# Reading antibody substitutions against YabP

The target is sporulation protein YabP from Clostridiaceae.

Target sequence: MEGEKNINRFDKHSIKLDARKKLELTGVVEVISFSEESVTLETCMGGLLIKGSNMKVSVLNVENGDMCIDGFINSLAYVSKDKTKKESILKKMFK

Starting antibody Fv, numbered sequentially along each chain: VH: QVQLVQSGAEVKKPGSSVKVSCKASGYTFKKHYMHWVRQAPGQGLEWMGIITPKNGATYYNQRFKGRVTITADESTSTAYMELSSLRSEDTAVYYCARQDNYTNSLDYWGQGTLVTVSS VL: DIVMTQTPLSLSVTPGQPASISCRSSQSLVHMRYDQLLHWYLQKPGQSPQLLIYKASNRASGVPDRFSGSGSGTDFTLKISRVEAEDVGVYYCMQGLLMQFTFGQGTKLEIK

The two are predicted to dock like this:
């Protein structure tokens, strides 16, 4: 049954988006950058770029990577999981 | 025991910058967000910003309009707050405070660093 | 920004008598997973703030049970059932729901 009981590191990341206004995430390893229009994260399933407007953050649990974003969400895009190039791709997404 | 030890008091002239340090011990530095909060004499508490010590990502109170820079050095378990273009109104005690992982409360505070800005 | 409003701003209490401090937020502090992200701090004279109550009603470690917190949504109350001399200081509420954490103005408690 429970996908979470067979949990390895791959199954800890999830997202829930309500009405494109409230985004809940788990498995956030690292917050790379945040603005009202762009949030860049590293998750246990790869880098994640979130675009939107008037975004505000609550980050409640560093150890399991719980995160909430309130605001209007336009897009979510994952970045390649190639470990040898992961850091340079995420840094290029930084401005 | 969790302990946050800050650098000593500073006297600065208007227009200059100050950098306050906060050395953490008694816990795994990168596992807890670090906050900076200031208190002008006789006034309340004002939140300045947060840093994730693992990678240096920050989020600032917009009232400081880019005058504040928060950094961290994981290898020394030390956070820093730099405030530039100082004004007399920046005279305050500056605190670092650790975030509890599960409640978003600020559960441990440094002893505070008085920064006095005067000509 | 979430505005936090405390009342009263100053309170003078006879030892052994109760005290009550109100904190109101400009929007609800309820989080579906983490409950009410409202915290209370005490700053004793000459000291750093110390956590007193977290998530509206939970006493921090070492805090006497004469301190209690209550409330929900936008209205919160800190109560001291019997004020003691060591309770002197400034009490602050803080919201931890959204970054750009904000504090109330503070309530100074004095002994009469």
């Amino acid at each position: 049954m429970e996908g979470e009981k067979n949990i390895n590191r791959f199954d800890k990341h999830s997202i829930k988006l309500d009405a494109r206004k409230k985004l809940e995430l788990t498995g956030v390893v690292e917050v790379i950058s945040f603005s009202e229009e762009s949030v860049t994260l590293e998750t246990c399933m790869g880098g994640l770029l979130i675009k939107g407007s008037n975004m505000k953050v609550s980050v409640l649990n560093v150890e399991n990577g719980d995160m909430c974003i309130d605001g209007f969400i336009n897009s979510l895009a994952y970045v390649s999981k190639d470990k040898t190039k992961k850091e340079s791709i995420l840094k290029k997404m930084f401005k | 025991q969790v302990q946050l030890v800050q650098s000593g008091a500073e006297v600065k002239k208007p227009g200059s910058s100050v950098k306050v340090s906060c050395k953490a011990s008694g816990y795994t530095f990168k596992k807890h967000y670090m906050h900076w909060v200031r208190q002008a004499p006789g006034q309340g508490l004002e939140w300045m910003g947060i840093i994730t010590p693992k990678n240096g990502a920050t989020y600032y109170n917009q009232r400081f309009k880019g005058r504040v820079t928060i950094t961290a050095d994981e290898s020394t378990s030390t956070a820093y707050m730099e405030l530039s273009s100082l004004r007399s109104e920046d005279t305050a005690v500056y605190y670092c405070a650790r975030q509890d992982n599960y409640t978003n409360s600020l559960d441990y505070w440094g002893q505070g660093t008085l920064v006095t800005v005067s000509s | 920004d979430i505005v936090m409003t405390q009342t009263p701003l100053s309170l003078s209490v006879t030892p052994g008598q109760p005290a009550s401090i109100s904190c109101r937020s400009s929007q609800s502090l309820v989080h579906m997973r983490y409950d009410q992200l409202l915290h209370w701090y005490l700053q004793k004279p000459g000291q750093s703030p110390q956590l007193l109550i977290y998530k509206a009603s939970n006493r921090a470690s070492g805090v006497p049970d004469r301190f209690s917190g209550s409330g929900s949504g936008t209205d919160f109350t800190l109560k001291i059932s019997r004020v003691e001399a060591e309770d002197v200081g400034v009490y602050y509420c803080m919201q931890g729901l959204l970054m750009q954490f904000t504090f109330g103005q503070g309530t100074k408690l004095e002994i009469k």

All structures and binding effects described here are predicted by computation rather than measured in a laboratory.

## 1. Three VL positions

What does VL H31→I + Y34→I + L98→M do across CDR-L1 and CDR-L3? Predicted binding is weaker. Neither this variant nor the start settles into a reliable pose, so contacts cannot explain the difference. The start remains the incumbent, the best design so far.

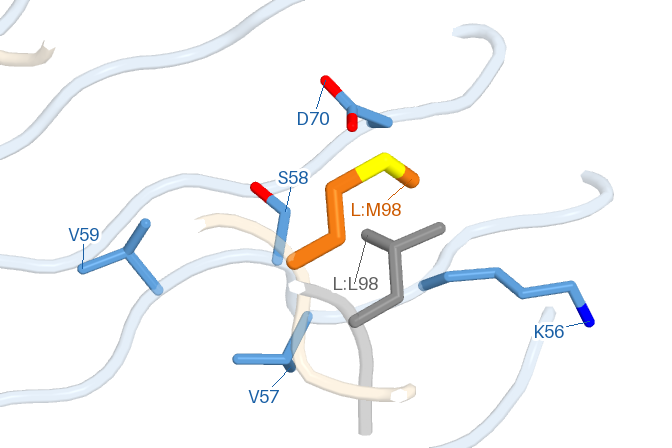
VL L98→M near target K56, S58 and D70, with the old side chain gray, the new one orange and target residues blue. Only one of the repeated predictions is pictured each time, with dashes for its possible hydrogen bonds; some don't hold up in repeat predictions, and the text doesn't count them.

## 2. VL position 98

How does VL L98→Y fare alone? The modelled interaction gets stronger, and this variant becomes the incumbent. A credible pose appears, with the CDR-L3 tyrosine lying against target K56, S58 and D70 and hydrogen bonding to D70. Its broad ring and polar tip may help anchor an otherwise unsettled interface.

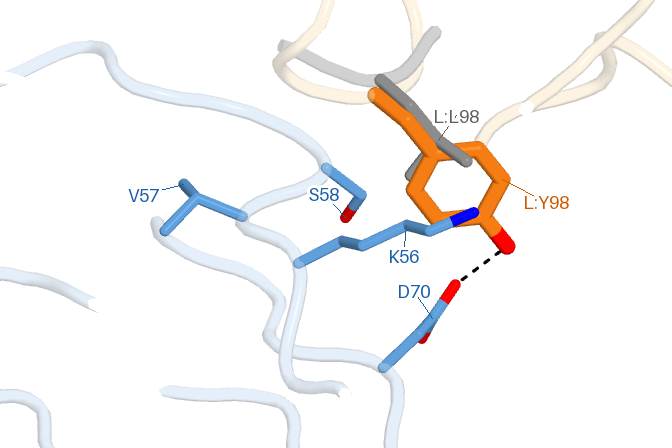
VL L98→Y beside target K56, V57, S58 and D70.

## 3. VH position 54

What follows from VH K54→H in CDR-H2? It is expected to reduce affinity, so lysine stays. Lysine rests against target E30, whereas histidine finds no lasting contact, probably because it is shorter and mostly uncharged. A new contact between VL H31 and target L60 does not compensate.

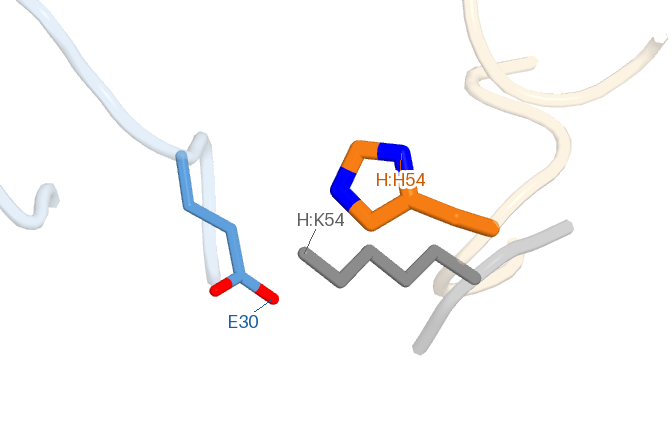
VH K54→H near target E30.

## 4. VH position 104

How does CDR-H3 respond to VH N104→I? The variant is predicted to bind much more weakly and is dropped. Asparagine only grazes target S58, V59 and L60, yet isoleucine leaves the pose uncertain. Branching close to the backbone may fit this loop poorly.

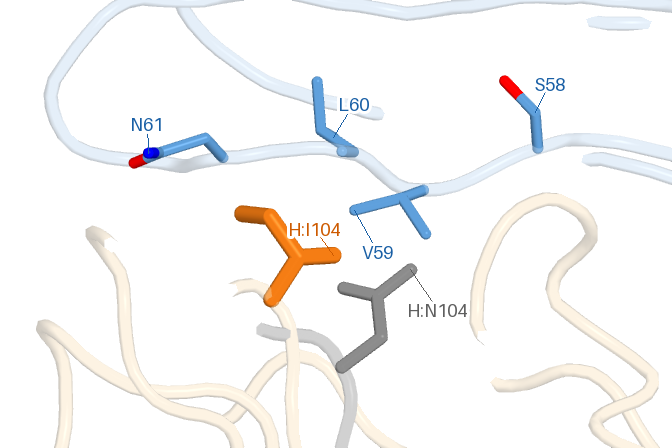
VH N104→I beside target S58, V59, L60 and N61.

## 5. VH position 101

And VH N101→S, in the same loop? This substitution is expected to hurt, so asparagine is retained. It contacts target E63 and makes a backbone hydrogen bond with target N61, while the serine variant has no dependable pose. The shorter side chain may give that arrangement less support.

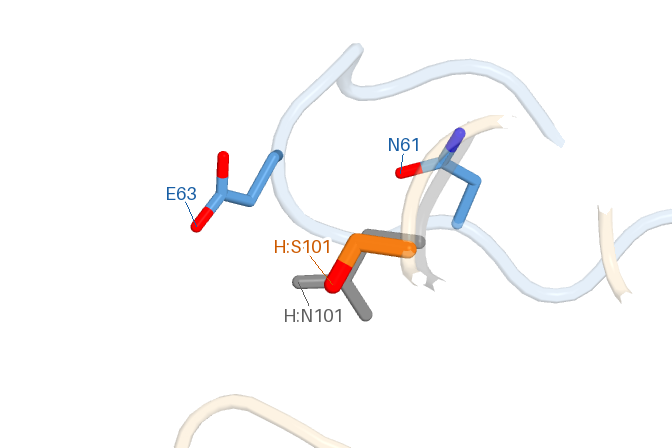
VH N101→S, laid onto the earlier design's pose, near target N61 and E63.

## 6. Both CDR3 loops

What happens with VH Q99→I + VH Y102→S + VL Y98→S? Predicted binding is far weaker, and the incumbent stands. Beforehand, VH Q99 brushes target L60 and VH Y102 brushes target N61 and N64; afterward, the antibody cannot be placed reliably. Losing VL Y98's packing and its hydrogen bond to target D70 is a plausible cause, but the three effects cannot be separated.

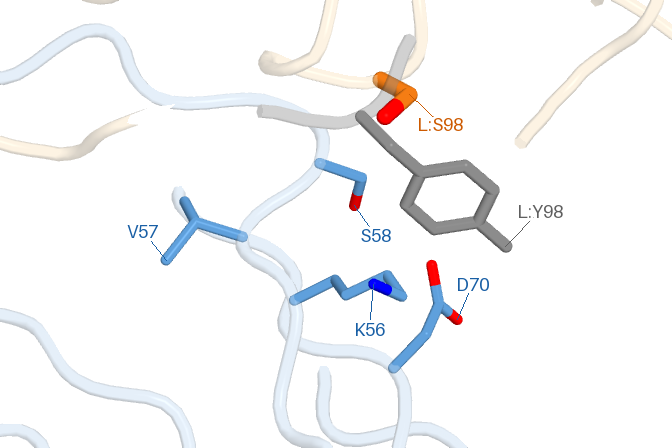
VL Y98→S beside target K56, V57, S58 and D70.

## 7. VL position 33

Does VL R33→Y in CDR-L1 help or hurt? It is expected to hurt greatly, so arginine stays. Arginine forms a salt bridge with target D66, which neutral tyrosine cannot reproduce, and the pose becomes doubtful. Positive charge appears to suit this acidic spot.

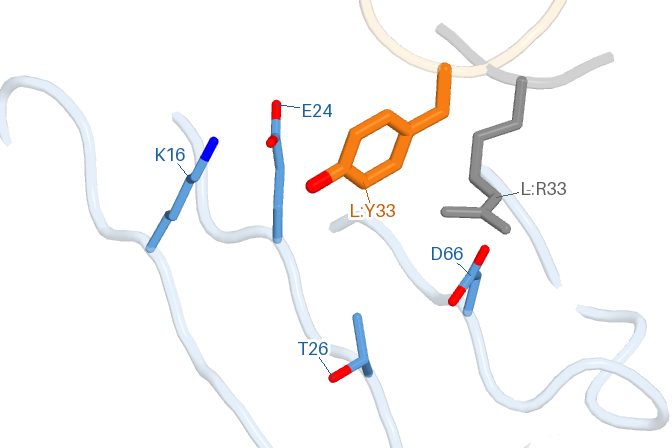
VL R33→Y near target K16, E24, T26 and D66.

## 8. VL position 31

What about nearby VL H31→F? The modelled interaction gets much stronger, making this the incumbent. Histidine only skims target S58 and C68, whereas phenylalanine settles against D66, M67 and C68. A larger, nonpolar ring probably covers this patch better. VH Q99 and N104 also gain contact with target V59, and VH N101 with target V62, although VL R33 loses its salt bridge.

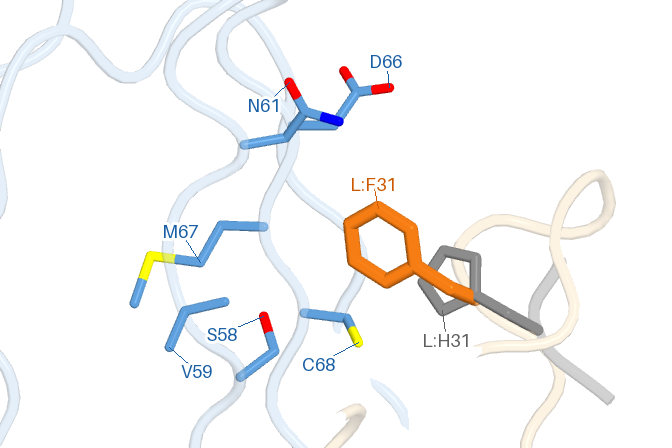
VL H31→F among target S58, V59, D66, M67 and C68.

## 9. VL position 98

Where does VL Y98→P lead? It is expected to reduce affinity sharply and is set aside. Tyrosine now spans target K56 to S58 and C68 to D70, while proline yields no trustworthy pose. Proline likely sacrifices that reach and also constrains the loop's backbone.

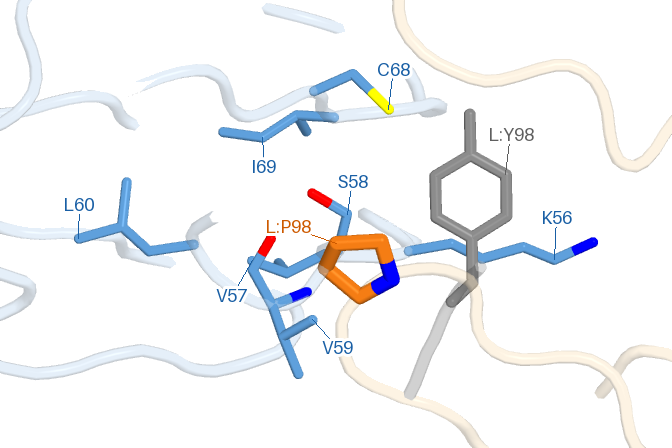
VL Y98→P, laid onto the earlier design's pose, near target K56, V57, S58, C68 and I69.

## 10. CDR-H3 and CDR-L1

How does VH Y102→K + VH N104→L + VL Y34→G compare? It is predicted to bind more tightly, and all three substitutions carry forward. Leucine keeps asparagine's contact with target V59 and adds N61; it branches farther from the backbone than isoleucine, which may ease its fit. Lysine only brushes target E63, where tyrosine packed, and glycine gives up hydrogen bonds to target N64 and D66.

Elsewhere, VL F31 reaches target V59, VL M32 reaches target M67, and VL R33 regains its salt bridge. VH Y33, N55 and Y59 lose contacts with target V59, E30 and S35, respectively. No single substitution can claim the net gain.

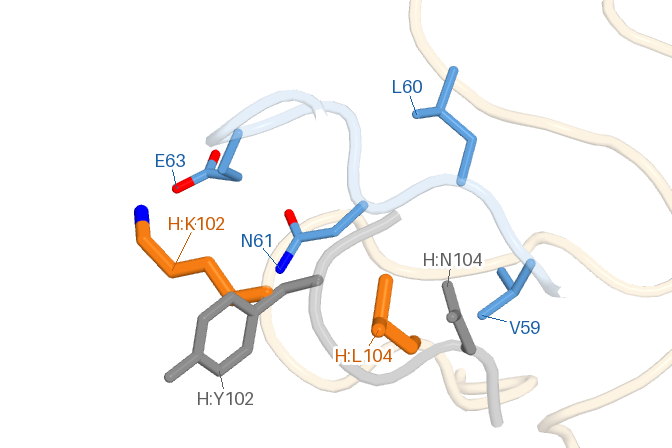
VH N104→L + Y102→K near target V59, L60, N61 and E63.

## 11. Three loops together

What comes of VH L104→N + VL R33→H + VL Y98→L? The modelled interaction gets far weaker, so none is kept. Asparagine merely grazes target V59 to N61, histidine replaces the salt bridge to target D66 with a hydrogen bond, and leucine loses target S58 and C68.

VL F31 and M32 also lose contacts, and VL L97 loses its backbone hydrogen bond with target V59. Gains at VH Y33, I50 and N55 apparently cannot offset this widespread loosening.

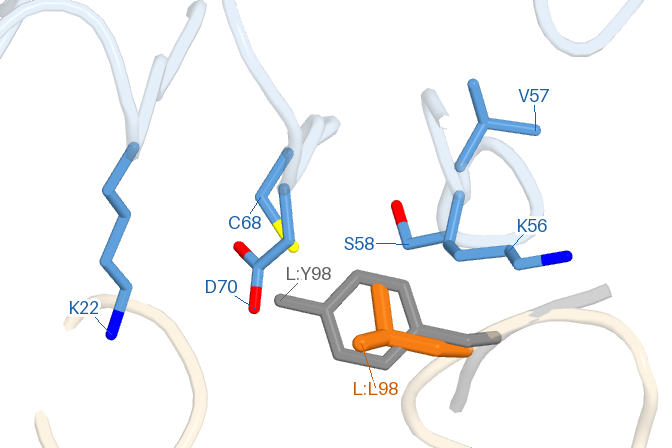
VL Y98→L near target K56, V57, S58, C68 and D70.

## 12. VL position 99

What is the effect of VL M99→L in CDR-L3? Predicted binding is about the same, and methionine stays. Both residues touch target F34 and pair their backbone with that of target V57, suggesting that either hydrophobic side chain serves. Added contacts from VH K54 and N55 to target E30 bring no clear benefit.

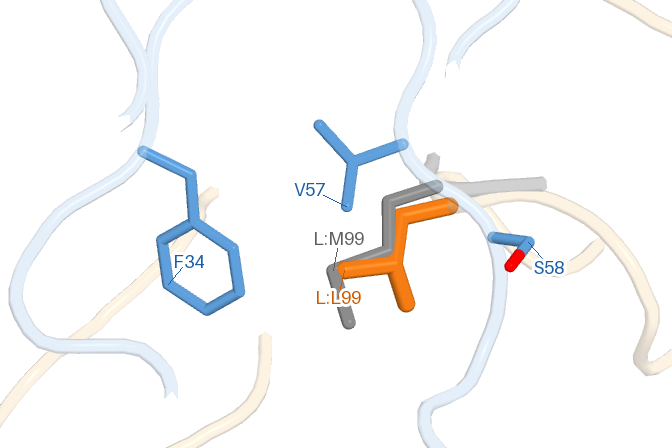
VL M99→L beside target F34, V57 and S58.

## 13. VL position 32

How does CDR-L1 take VL M32→N? Expected affinity hardly moves, so the incumbent holds. Asparagine keeps contact with target E24 and D66, trading packing against M67 for hydrogen bonds to the target backbone at L25 and M67. VL Q27 gains a hydrogen bond to target D70, while VL Y98 loses target V57. These exchanges seem to balance.

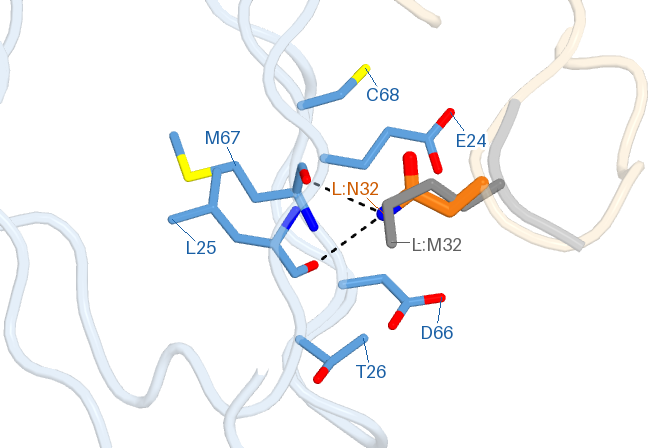
VL M32→N near target E24, L25, D66 and M67.

## 14. VL position 98

What does VL Y98→L do by itself? The modelled interaction is essentially unchanged, and tyrosine stays. Leucine keeps target S58 and D70 but loses K56, V57 and C68, while VH K54 and N55 pick up target E30.

Tyrosine's early advantage thus seems to fade once other contacts support the interface. The loss in variant 11 probably arises from its other substitutions or from the combination.

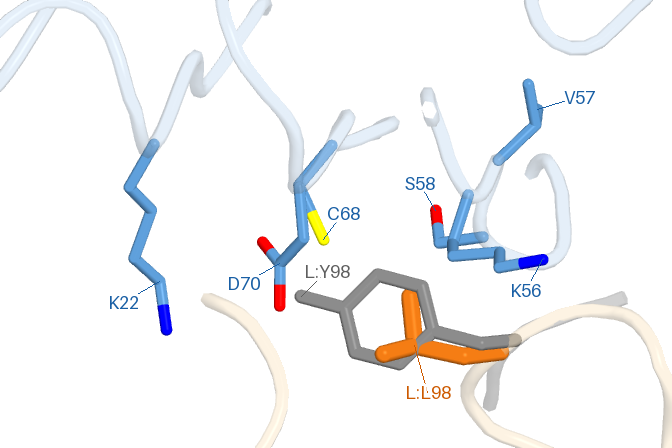
VL Y98→L beside target K56, V57, S58, C68 and D70.

## 15. VL position 97

And the neighboring VL L97→V? It is expected neither to help nor to hurt appreciably, so leucine remains. Both residues make a backbone hydrogen bond with target V59, which may explain the tolerance. VH N55 gains a hydrogen bond to target E30 as VL F31 loses target M67.

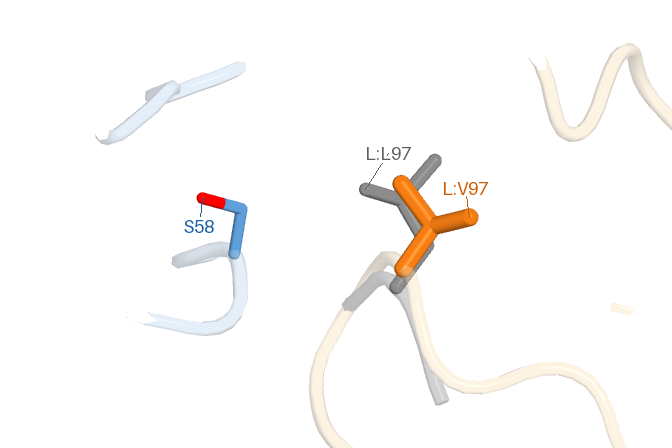
VL L97→V near target S58.

## 16. VL position 101

What does VL F101→Y bring to CDR-L3? Predicted binding stays roughly level, and phenylalanine is kept. It rests against target V59, whereas tyrosine only skims S58 and V59. The contacts do not explain why this looser fit carries no evident cost.

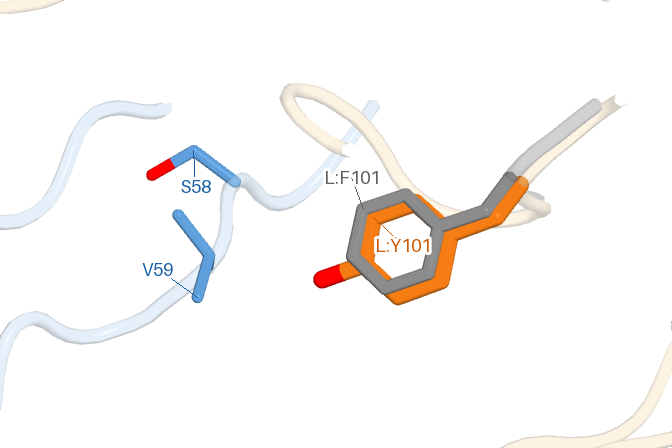
VL F101→Y beside target S58 and V59.

## What YabP wants from a binder

Variant 10 is the overall best and is predicted to bind far more tightly than the start. It carries VH Y102→K + N104→L and VL H31→F + Y34→G + L98→Y.

Final sequence: VH: QVQLVQSGAEVKKPGSSVKVSCKASGYTFKKHYMHWVRQAPGQGLEWMGIITPKNGATYYNQRFKGRVTITADESTSTAYMELSSLRSEDTAVYYCARQDNKTLSLDYWGQGTLVTVSS VL: DIVMTQTPLSLSVTPGQPASISCRSSQSLVFMRGDQLLHWYLQKPGQSPQLLIYKASNRASGVPDRFSGSGSGTDFTLKISRVEAEDVGVYYCMQGLYMQFTFGQGTKLEIK

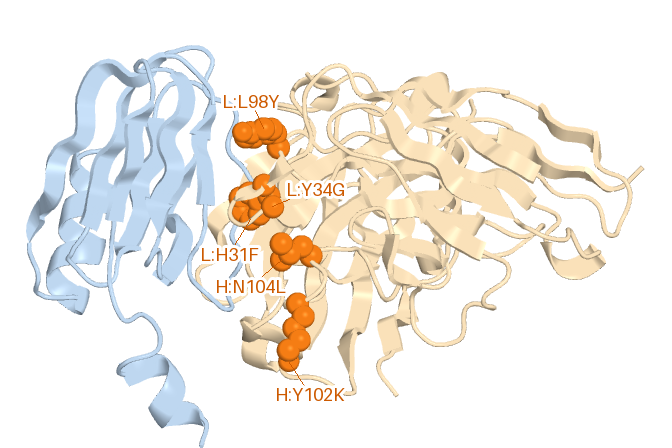
The whole final complex, with the target pale blue, the binder pale orange and side chains that differ from the start as orange spheres.

The predictions favor an interface led by VL and centered on target K56 to V59 and D66 to D70. The clearest preferences are phenylalanine at VL 31, against target M67 and C68, and arginine at VL 33, opposite target D66. VL 98 suits tyrosine, though leucine suffices in the developed interface. VL 97 and 99 pair with the target backbone and accept similar hydrophobic residues, while VL 32 tolerates asparagine and VL 101 either aromatic ring tested.

On VH, the predictions favor asparagine at 101 near target E63, lysine at 54 near target E30, and leucine at 104 against target V59 and N61, although that leucine is supported only by combined substitutions. They argue against proline at VL 98, tyrosine at VL 33, isoleucine at VH 104, serine at VH 101 and histidine at VH 54.